The target was a DUF1934 domain-containing protein from Eubacteriales, possibly one domain of it.

Target sequence: MSRDVTIFLRSSQRYPQQEPEEMELTVHGKLYFRCGCFFVSYEESAMTGMEGTRTTLKVEPGRVEIIRTGKNHSRLCFQEGLRHESPYRTPYGLLQLATVTHSLTSRMGQDGGALSIRYQVELDGQLASENHLQIEVRP

The site lay mostly on strands, where basic Arg34, Arg54, Lys58 and Arg75 accompanied Tyr32, Phe39, Ile67 and Thr69. The binder was a nanobody, numbered sequentially along its chain.

Starting sequence: QVQLVESGGGLVQAGGSLRLSCAASGFTDDPLFAYWYRQAPGKEREWVAAIFLFEDRAEYADSVKGRFTISRDNAKNTVYLQMNSLKPEDTAVYYCYVLDDGTYWGQGTQVTVSA

A model of the two together, with the target as the first chain:
Amino acid sequence: MSRDVTIFLRSSQRYPQQEPEEMELTVHGKLYFRCGCFFVSYEESAMTGMEGTRTTLKVEPGRVEIIRTGKNHSRLCFQEGLRHESPYRTPYGLLQLATVTHSLTSRMGQDGGALSIRYQVELDGQLASENHLQIEVRP
Amino acid sequence: QVQLVESGGGLVQAGGSLRLSCAASGFTDDPLFAYWYRQAPGKEREWVAAIFLFEDRAEYADSVKGRFTISRDNAKNTVYLQMNSLKPEDTAVYYCYVLDDGTYWGQGTQVTVSA
């Protein structure tokens, strides 16, 4: 079972010694429930620089994964207090990306919901950014 | 336990065709998202094609558009990659990848395209 949803995304990202950069966008996607988890899936566009990529949010109690497939392939896991490491491909080679989740709140049901993740990103062990991702999902 | 088994690889002349299969077992329902990736010797693994259950659509990398077709047979819980007009550049190990209740990779099947 799946249903069409509207997805409201707000992202705040701050690089060291700079003011926060914010982005808001609205996309259309799918919400579905499978194996005890809610999934929210949508196609990325040129607006995010990831055209040709599908983003899937896997939402569990206290844990969110952001999975990208297609032209960009990645998997990021978020859970309060979690440091999650993954390889990160760049034109200059492979880096070790780490996300450190400072806080995570989520509520997702058959009629949609919301999530908020505050986290930092490290590249090869150095702080690269501080991030706040907010997503609201409505039928 | 979830398993993905690829088959159908082999040696083929340039201009020829092959059909790869990815048999999925251990899933409660049909996989939501299925993909083919490939990795040539000395190169990074790259995306080839994707098929999405709920959107009934397929997507392809630019290098294979018009030559490759991804499809699925839900009765057999199997994903296919039909590869036509094969080129030596298509030589690679082809991997099935499934996103469902987790992420799963197959073991790969070798495709070799001779000039």

All structures and binding effects here were computed, not measured. Each variant was compared with the parent sequence, the best design so far. Residues belong to the binder unless assigned to the target.

## Variant 1

Per the model, leucine 32 to tyrosine, glutamate 55 to lysine and aspartate 100 to isoleucine moved binding downward. No reliable pose emerged. Leu32 had packed against target Tyr32 and Arg34, while Glu55 and Asp100 had formed salt bridges with target Arg54 and Arg34, which neither replacement could make.

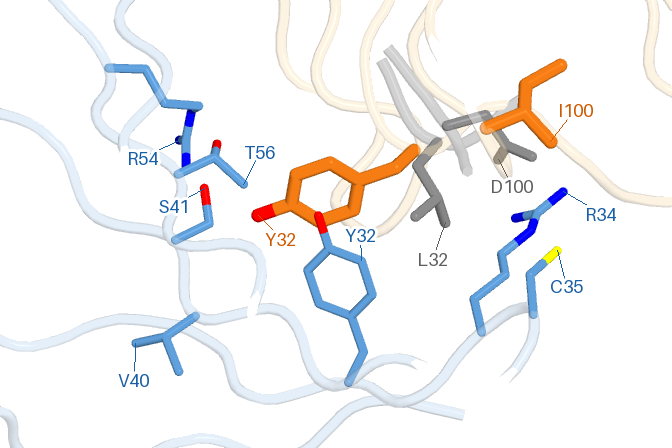
Tyr32 and Ile100 overlaid on the parent pose near target Tyr32 and Arg34, with old side chains gray, new ones orange and target residues blue. Here and below, any dashes link polar atoms that lie close in one sampled model; the text goes by what most predictions agree on, which may be fewer bonds.

## Variant 2

Under leucine 32 to phenylalanine, tyrosine 35 to proline and phenylalanine 52 to glutamine, predicted affinity fell. Docking was uncertain. Tyr35 had hydrogen-bonded to target Thr69, and Phe52 had lain against target Arg54; proline may also have disturbed the backbone.

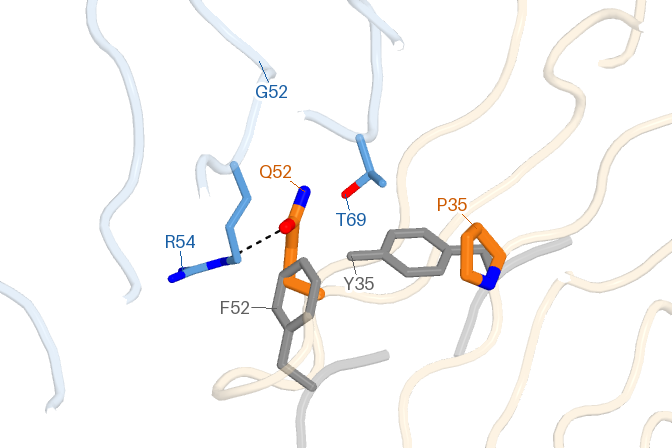
Gln52 and Pro35 with target Arg54 and Thr69.

## Variant 3

Proline 31 to serine, leucine 32 to aspartate and aspartate 101 to methionine were modelled as destabilizing for binding. The pose was unresolved. Pro31 had only grazed the target, and Asp101 had touched target Cys35, but charge at Leu32's packing position was a plausible liability.

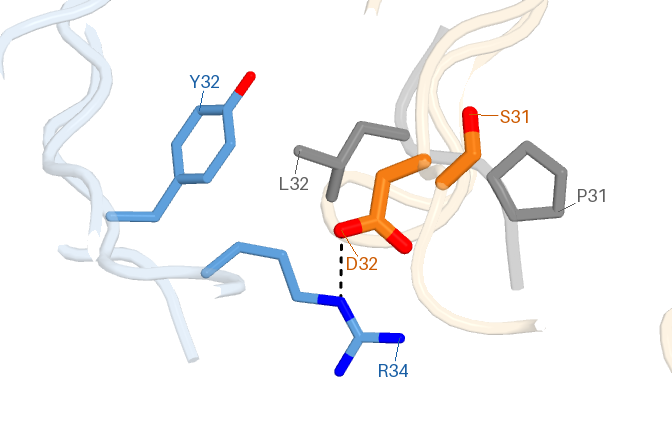
Asp32 and Ser31 with target Tyr32 and Arg34.

## Variant 4

The variant with aspartate 30 to methionine, glutamate 55 to proline and leucine 99 to phenylalanine was predicted to bind less tightly. It lacked a dependable pose. Proline removed the acid paired with target Arg54, and phenylalanine enlarged a side chain resting on target Thr56 and Ile67.

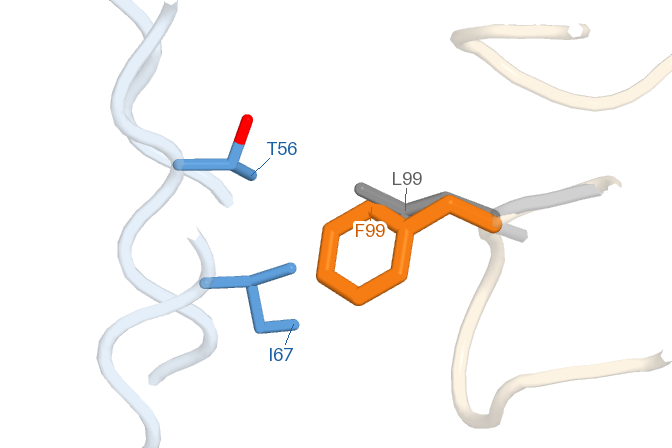
Phe99 overlaid on the parent pose beside target Thr56 and Ile67.

## Variant 5

Modelled binding declined after phenylalanine 33 to leucine, leucine 53 to isoleucine and leucine 99 to isoleucine. Placement was doubtful. Leu53 had no steady contact, whereas Phe33 had packed against target Tyr32, Ser41 and Arg54. Hydrophobic character alone apparently did not suffice.

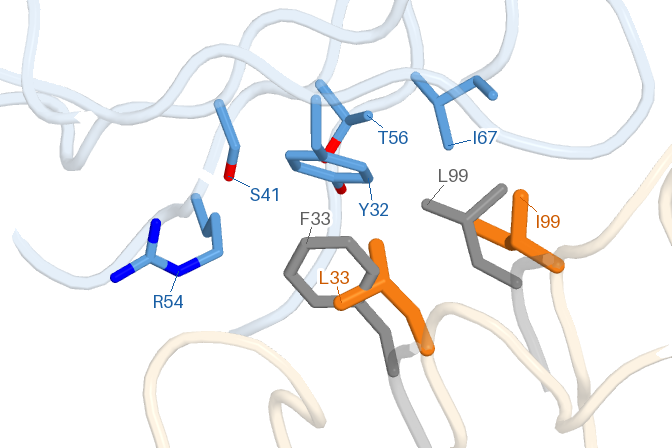
Leu33 and Ile99 with target Tyr32, Arg54, Thr56 and Ile67.

## Variant 6

With aspartate 29 to valine, leucine 32 to tryptophan and arginine 57 to methionine, computed affinity dropped. No convincing complex formed. Methionine could not keep Arg57's salt bridge to target Glu43, and tryptophan may have crowded Leu32's place.

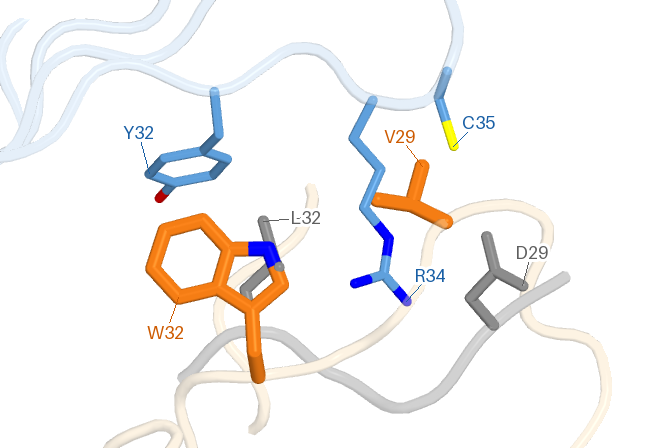
Trp32 and Val29 overlaid on the parent pose near target Tyr32, Arg34 and Cys35.

## Variant 7

Aspartate 29 to alanine, phenylalanine 52 to tryptophan and aspartate 101 to tyrosine were unfavorable for predicted binding. The orientation was unsettled. Two acids disappeared near a basic surface, and larger side chains replaced those meeting target Arg54 and Cys35.

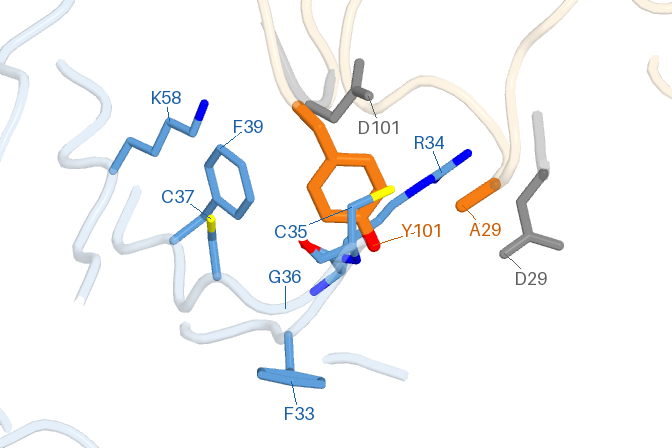
Tyr101 and Ala29 overlaid on the parent pose near target Arg34, Cys35 and Lys58.

## Variant 8

A binder carrying aspartate 30 to asparagine, proline 31 to arginine and phenylalanine 54 to valine was expected to bind more weakly. It could not be placed reliably. Arg31 perhaps repelled target Arg34, while valine shortened a side chain that had reached target Met1, Ser2 and Tyr32.

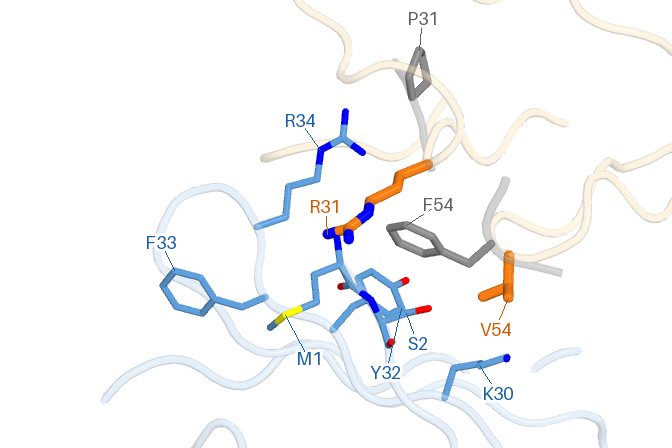
Val54 and Arg31 overlaid on the parent pose near target Met1, Ser2, Tyr32 and Arg34.

## Variant 9

In the model, tyrosine 35 to phenylalanine, leucine 53 to proline and leucine 99 to tyrosine lowered binding. Without a trustworthy pose, the missing hydroxyl near target Thr69, a constrained CDR2 and extra bulk near target Ile67 all remained possible causes.

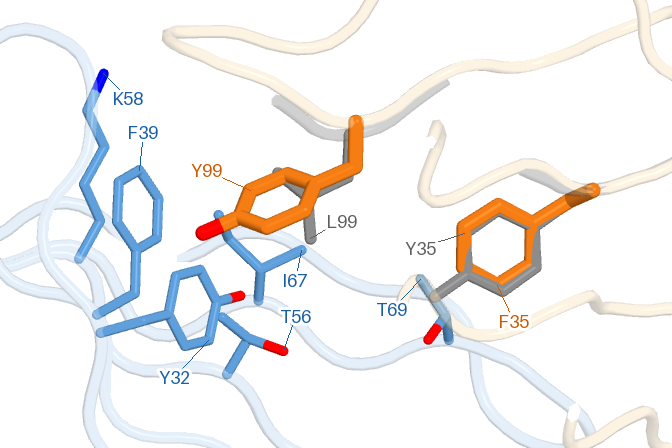
Tyr99 and Phe35 overlaid on the parent pose near target Thr56, Ile67 and Thr69.

## Variant 10

Under aspartate 29 to glutamate, aspartate 30 to leucine and aspartate 100 to serine, predicted affinity rose sharply. Asp29 had only brushed target Arg34; the longer Glu29 formed a salt bridge with it and hydrogen-bonded to the target's Cys35 backbone. Leu30 kept the backbone hydrogen bond to target Arg34, while Ser100 gave up Asp100's salt bridge. That arginine had thus changed acidic partners, possibly for better geometry, though no mutation was isolated. Leu32 also gained contact with target Phe39. This became the parent sequence.

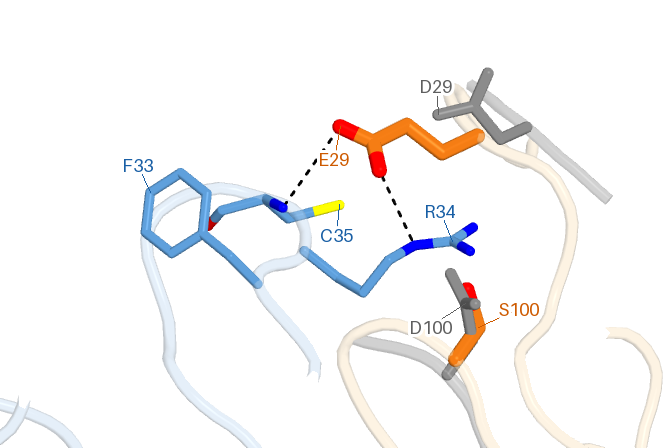
Glu29 and Ser100 with target Arg34 and Cys35.

## Variant 11

Tyrosine 35 to tryptophan, arginine 57 to glutamine and tyrosine 97 to histidine were computed to be strongly destabilizing for binding. No credible pose resulted. Both tyrosines had packed on target Thr69, and glutamine lacked the charge to pair with target Glu43.

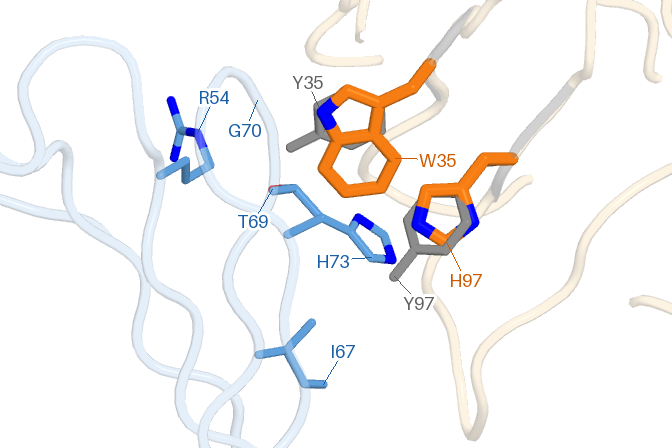
Trp35 and His97 overlaid on the parent pose near target Thr69 and His73.

## Variant 12

The variant with phenylalanine 54 to asparagine, serine 100 to tyrosine and aspartate 101 to threonine was predicted to bind far less tightly. Asn54 lost Phe54's packing on target Tyr32 and Arg34, and Leu99 left target Phe39 and Ile67. Tyr100 reached target Cys35, apparently without compensating. Thr101 retained the Cys35 contact and the backbone hydrogen bond to target Lys58.

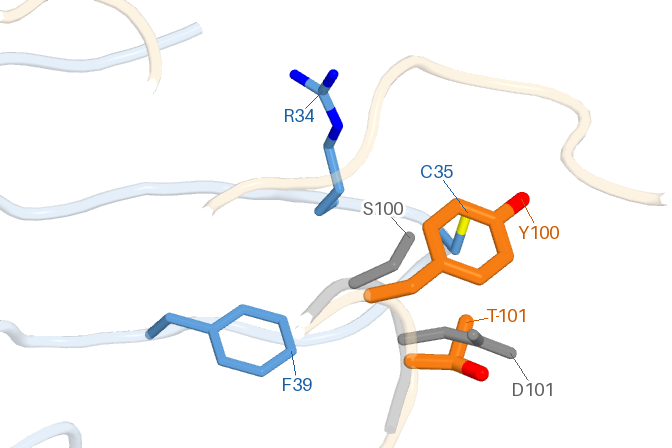
Thr101 and Tyr100 with target Arg34, Cys35 and Phe39.

## Variant 13

Per the model, proline 31 to leucine, tyrosine 97 to arginine and leucine 99 to phenylalanine moved binding far downward. The docking was unreliable. Arginine replaced a ring lying against target Thr69 and His73, and phenylalanine may have fitted Leu99's pocket poorly.

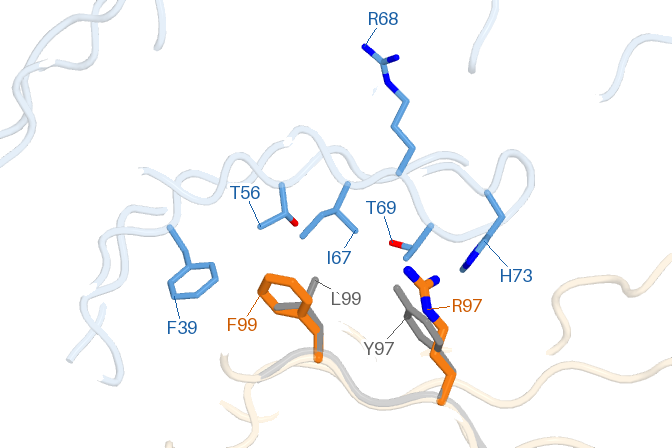
Phe99 and Arg97 overlaid on the parent pose near target Phe39, Ile67, Thr69 and His73.

## Variant 14

Under leucine 32 to isoleucine alone, predicted affinity decreased. Both side chains packed on target Tyr32, Arg34 and Phe39, so the contacts did not explain the loss.

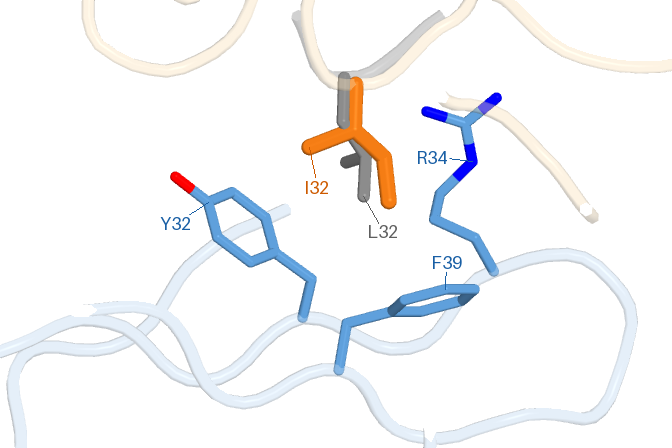
Ile32 with target Tyr32, Arg34 and Phe39.

## Variant 15

Tyrosine 35 to threonine was modelled as stabilizing for binding. Thr35 still packed on target Thr69, but the hydrogen bond to it now came from Tyr37. Phe33 shifted from target Tyr32, Ser41 and Arg54 to target Ile67 and Thr69. The smaller residue probably let its neighbors settle differently. This mutation was carried forward.

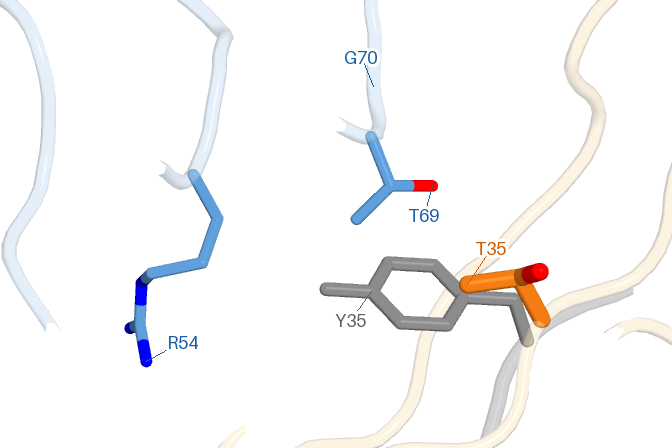
Thr35 with target Arg54, Thr69 and Gly70.

## Variant 16

With leucine 32 to isoleucine, phenylalanine 54 to glutamate and glycine 102 to aspartate, the binder was predicted to bind more tightly. Glu54 kept contact with target Tyr32, formed a salt bridge with target Arg34 and hydrogen-bonded to target Met1 and Ser2. Gly102 had hardly touched the target, whereas Asp102 paired with target Arg75. Ile32 kept leucine's contacts and had been unfavorable alone, so the acids were the likelier contributors. All three mutations entered the parent sequence.

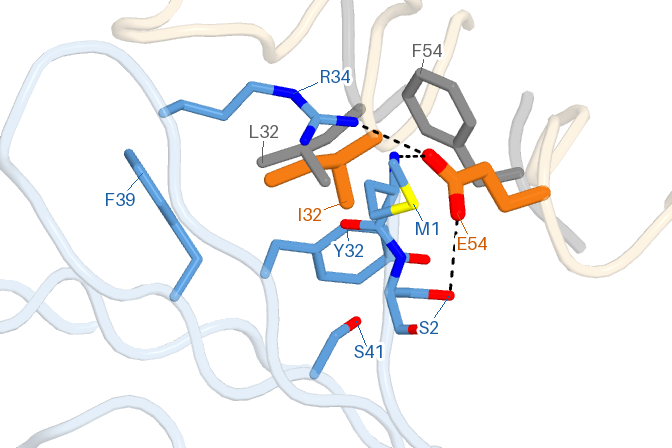
Glu54 and Ile32 with target Met1, Ser2, Tyr32, Arg34 and Phe39.

## Variant 17

After aspartate 101 to glutamate, modelled binding stayed about level. Packing on target Cys35 persisted, as did the hydrogen bond to target Lys58, which used the binder's backbone and presumably needed no extra reach. The parent sequence was retained.

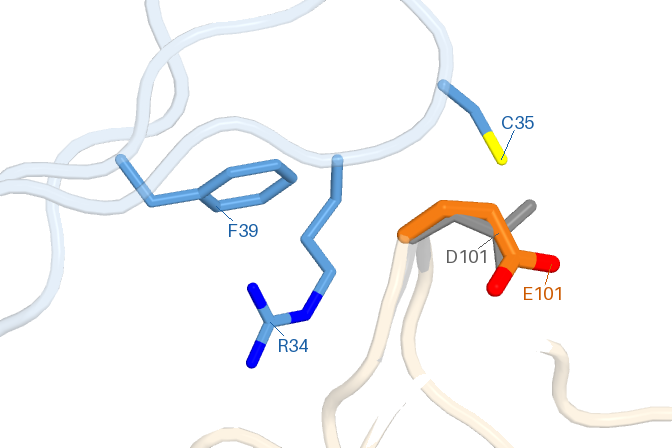
Glu101 with target Arg34, Cys35 and Phe39.

## Design and interface

Variant 16 was the best overall, with a confidently modelled interface and far better predicted binding than the start. It carried Glu29, Leu30, Ile32, Thr35, Glu54, Ser100 and Asp102.

Final sequence: QVQLVESGGGLVQAGGSLRLSCAASGFTELPIFATWYRQAPGKEREWVAAIFLEEDRAEYADSVKGRFTISRDNAKNTVYLQMNSLKPEDTAVYYCYVLSDDTYWGQGTQVTVSA

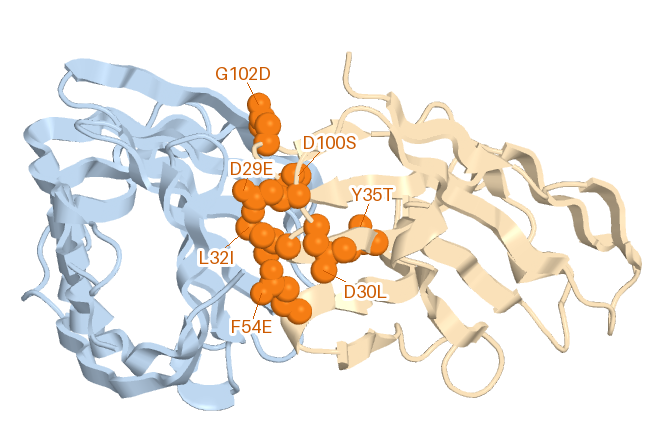
The final complex, target pale blue and binder pale orange, with mutated side chains as orange spheres.

The predictions favored acids that could reach the target's arginines: Glu29 and Glu54 for Arg34, Glu55 for Arg54, Asp102 for Arg75 and Glu44 for Arg89. Arg57 supplied the opposite charge for target Glu43, while positions 30 and 101 hydrogen-bonded through their backbones.

Packing favored aliphatic residues at 32 and 99, against target Tyr32, Phe39 and Thr56, with leucine preferred at 32 in the only direct comparison. Small Thr35 suited target Thr69, alongside Phe33 and Tyr37, while Tyr97 and Trp105 covered target His73.

The predictions argued against aromatics at 32 or 99, prolines at 35, 53 or 55, and removing the charge pairs at 55 and 57, although those mutations were only tried in combinations and could not be blamed individually.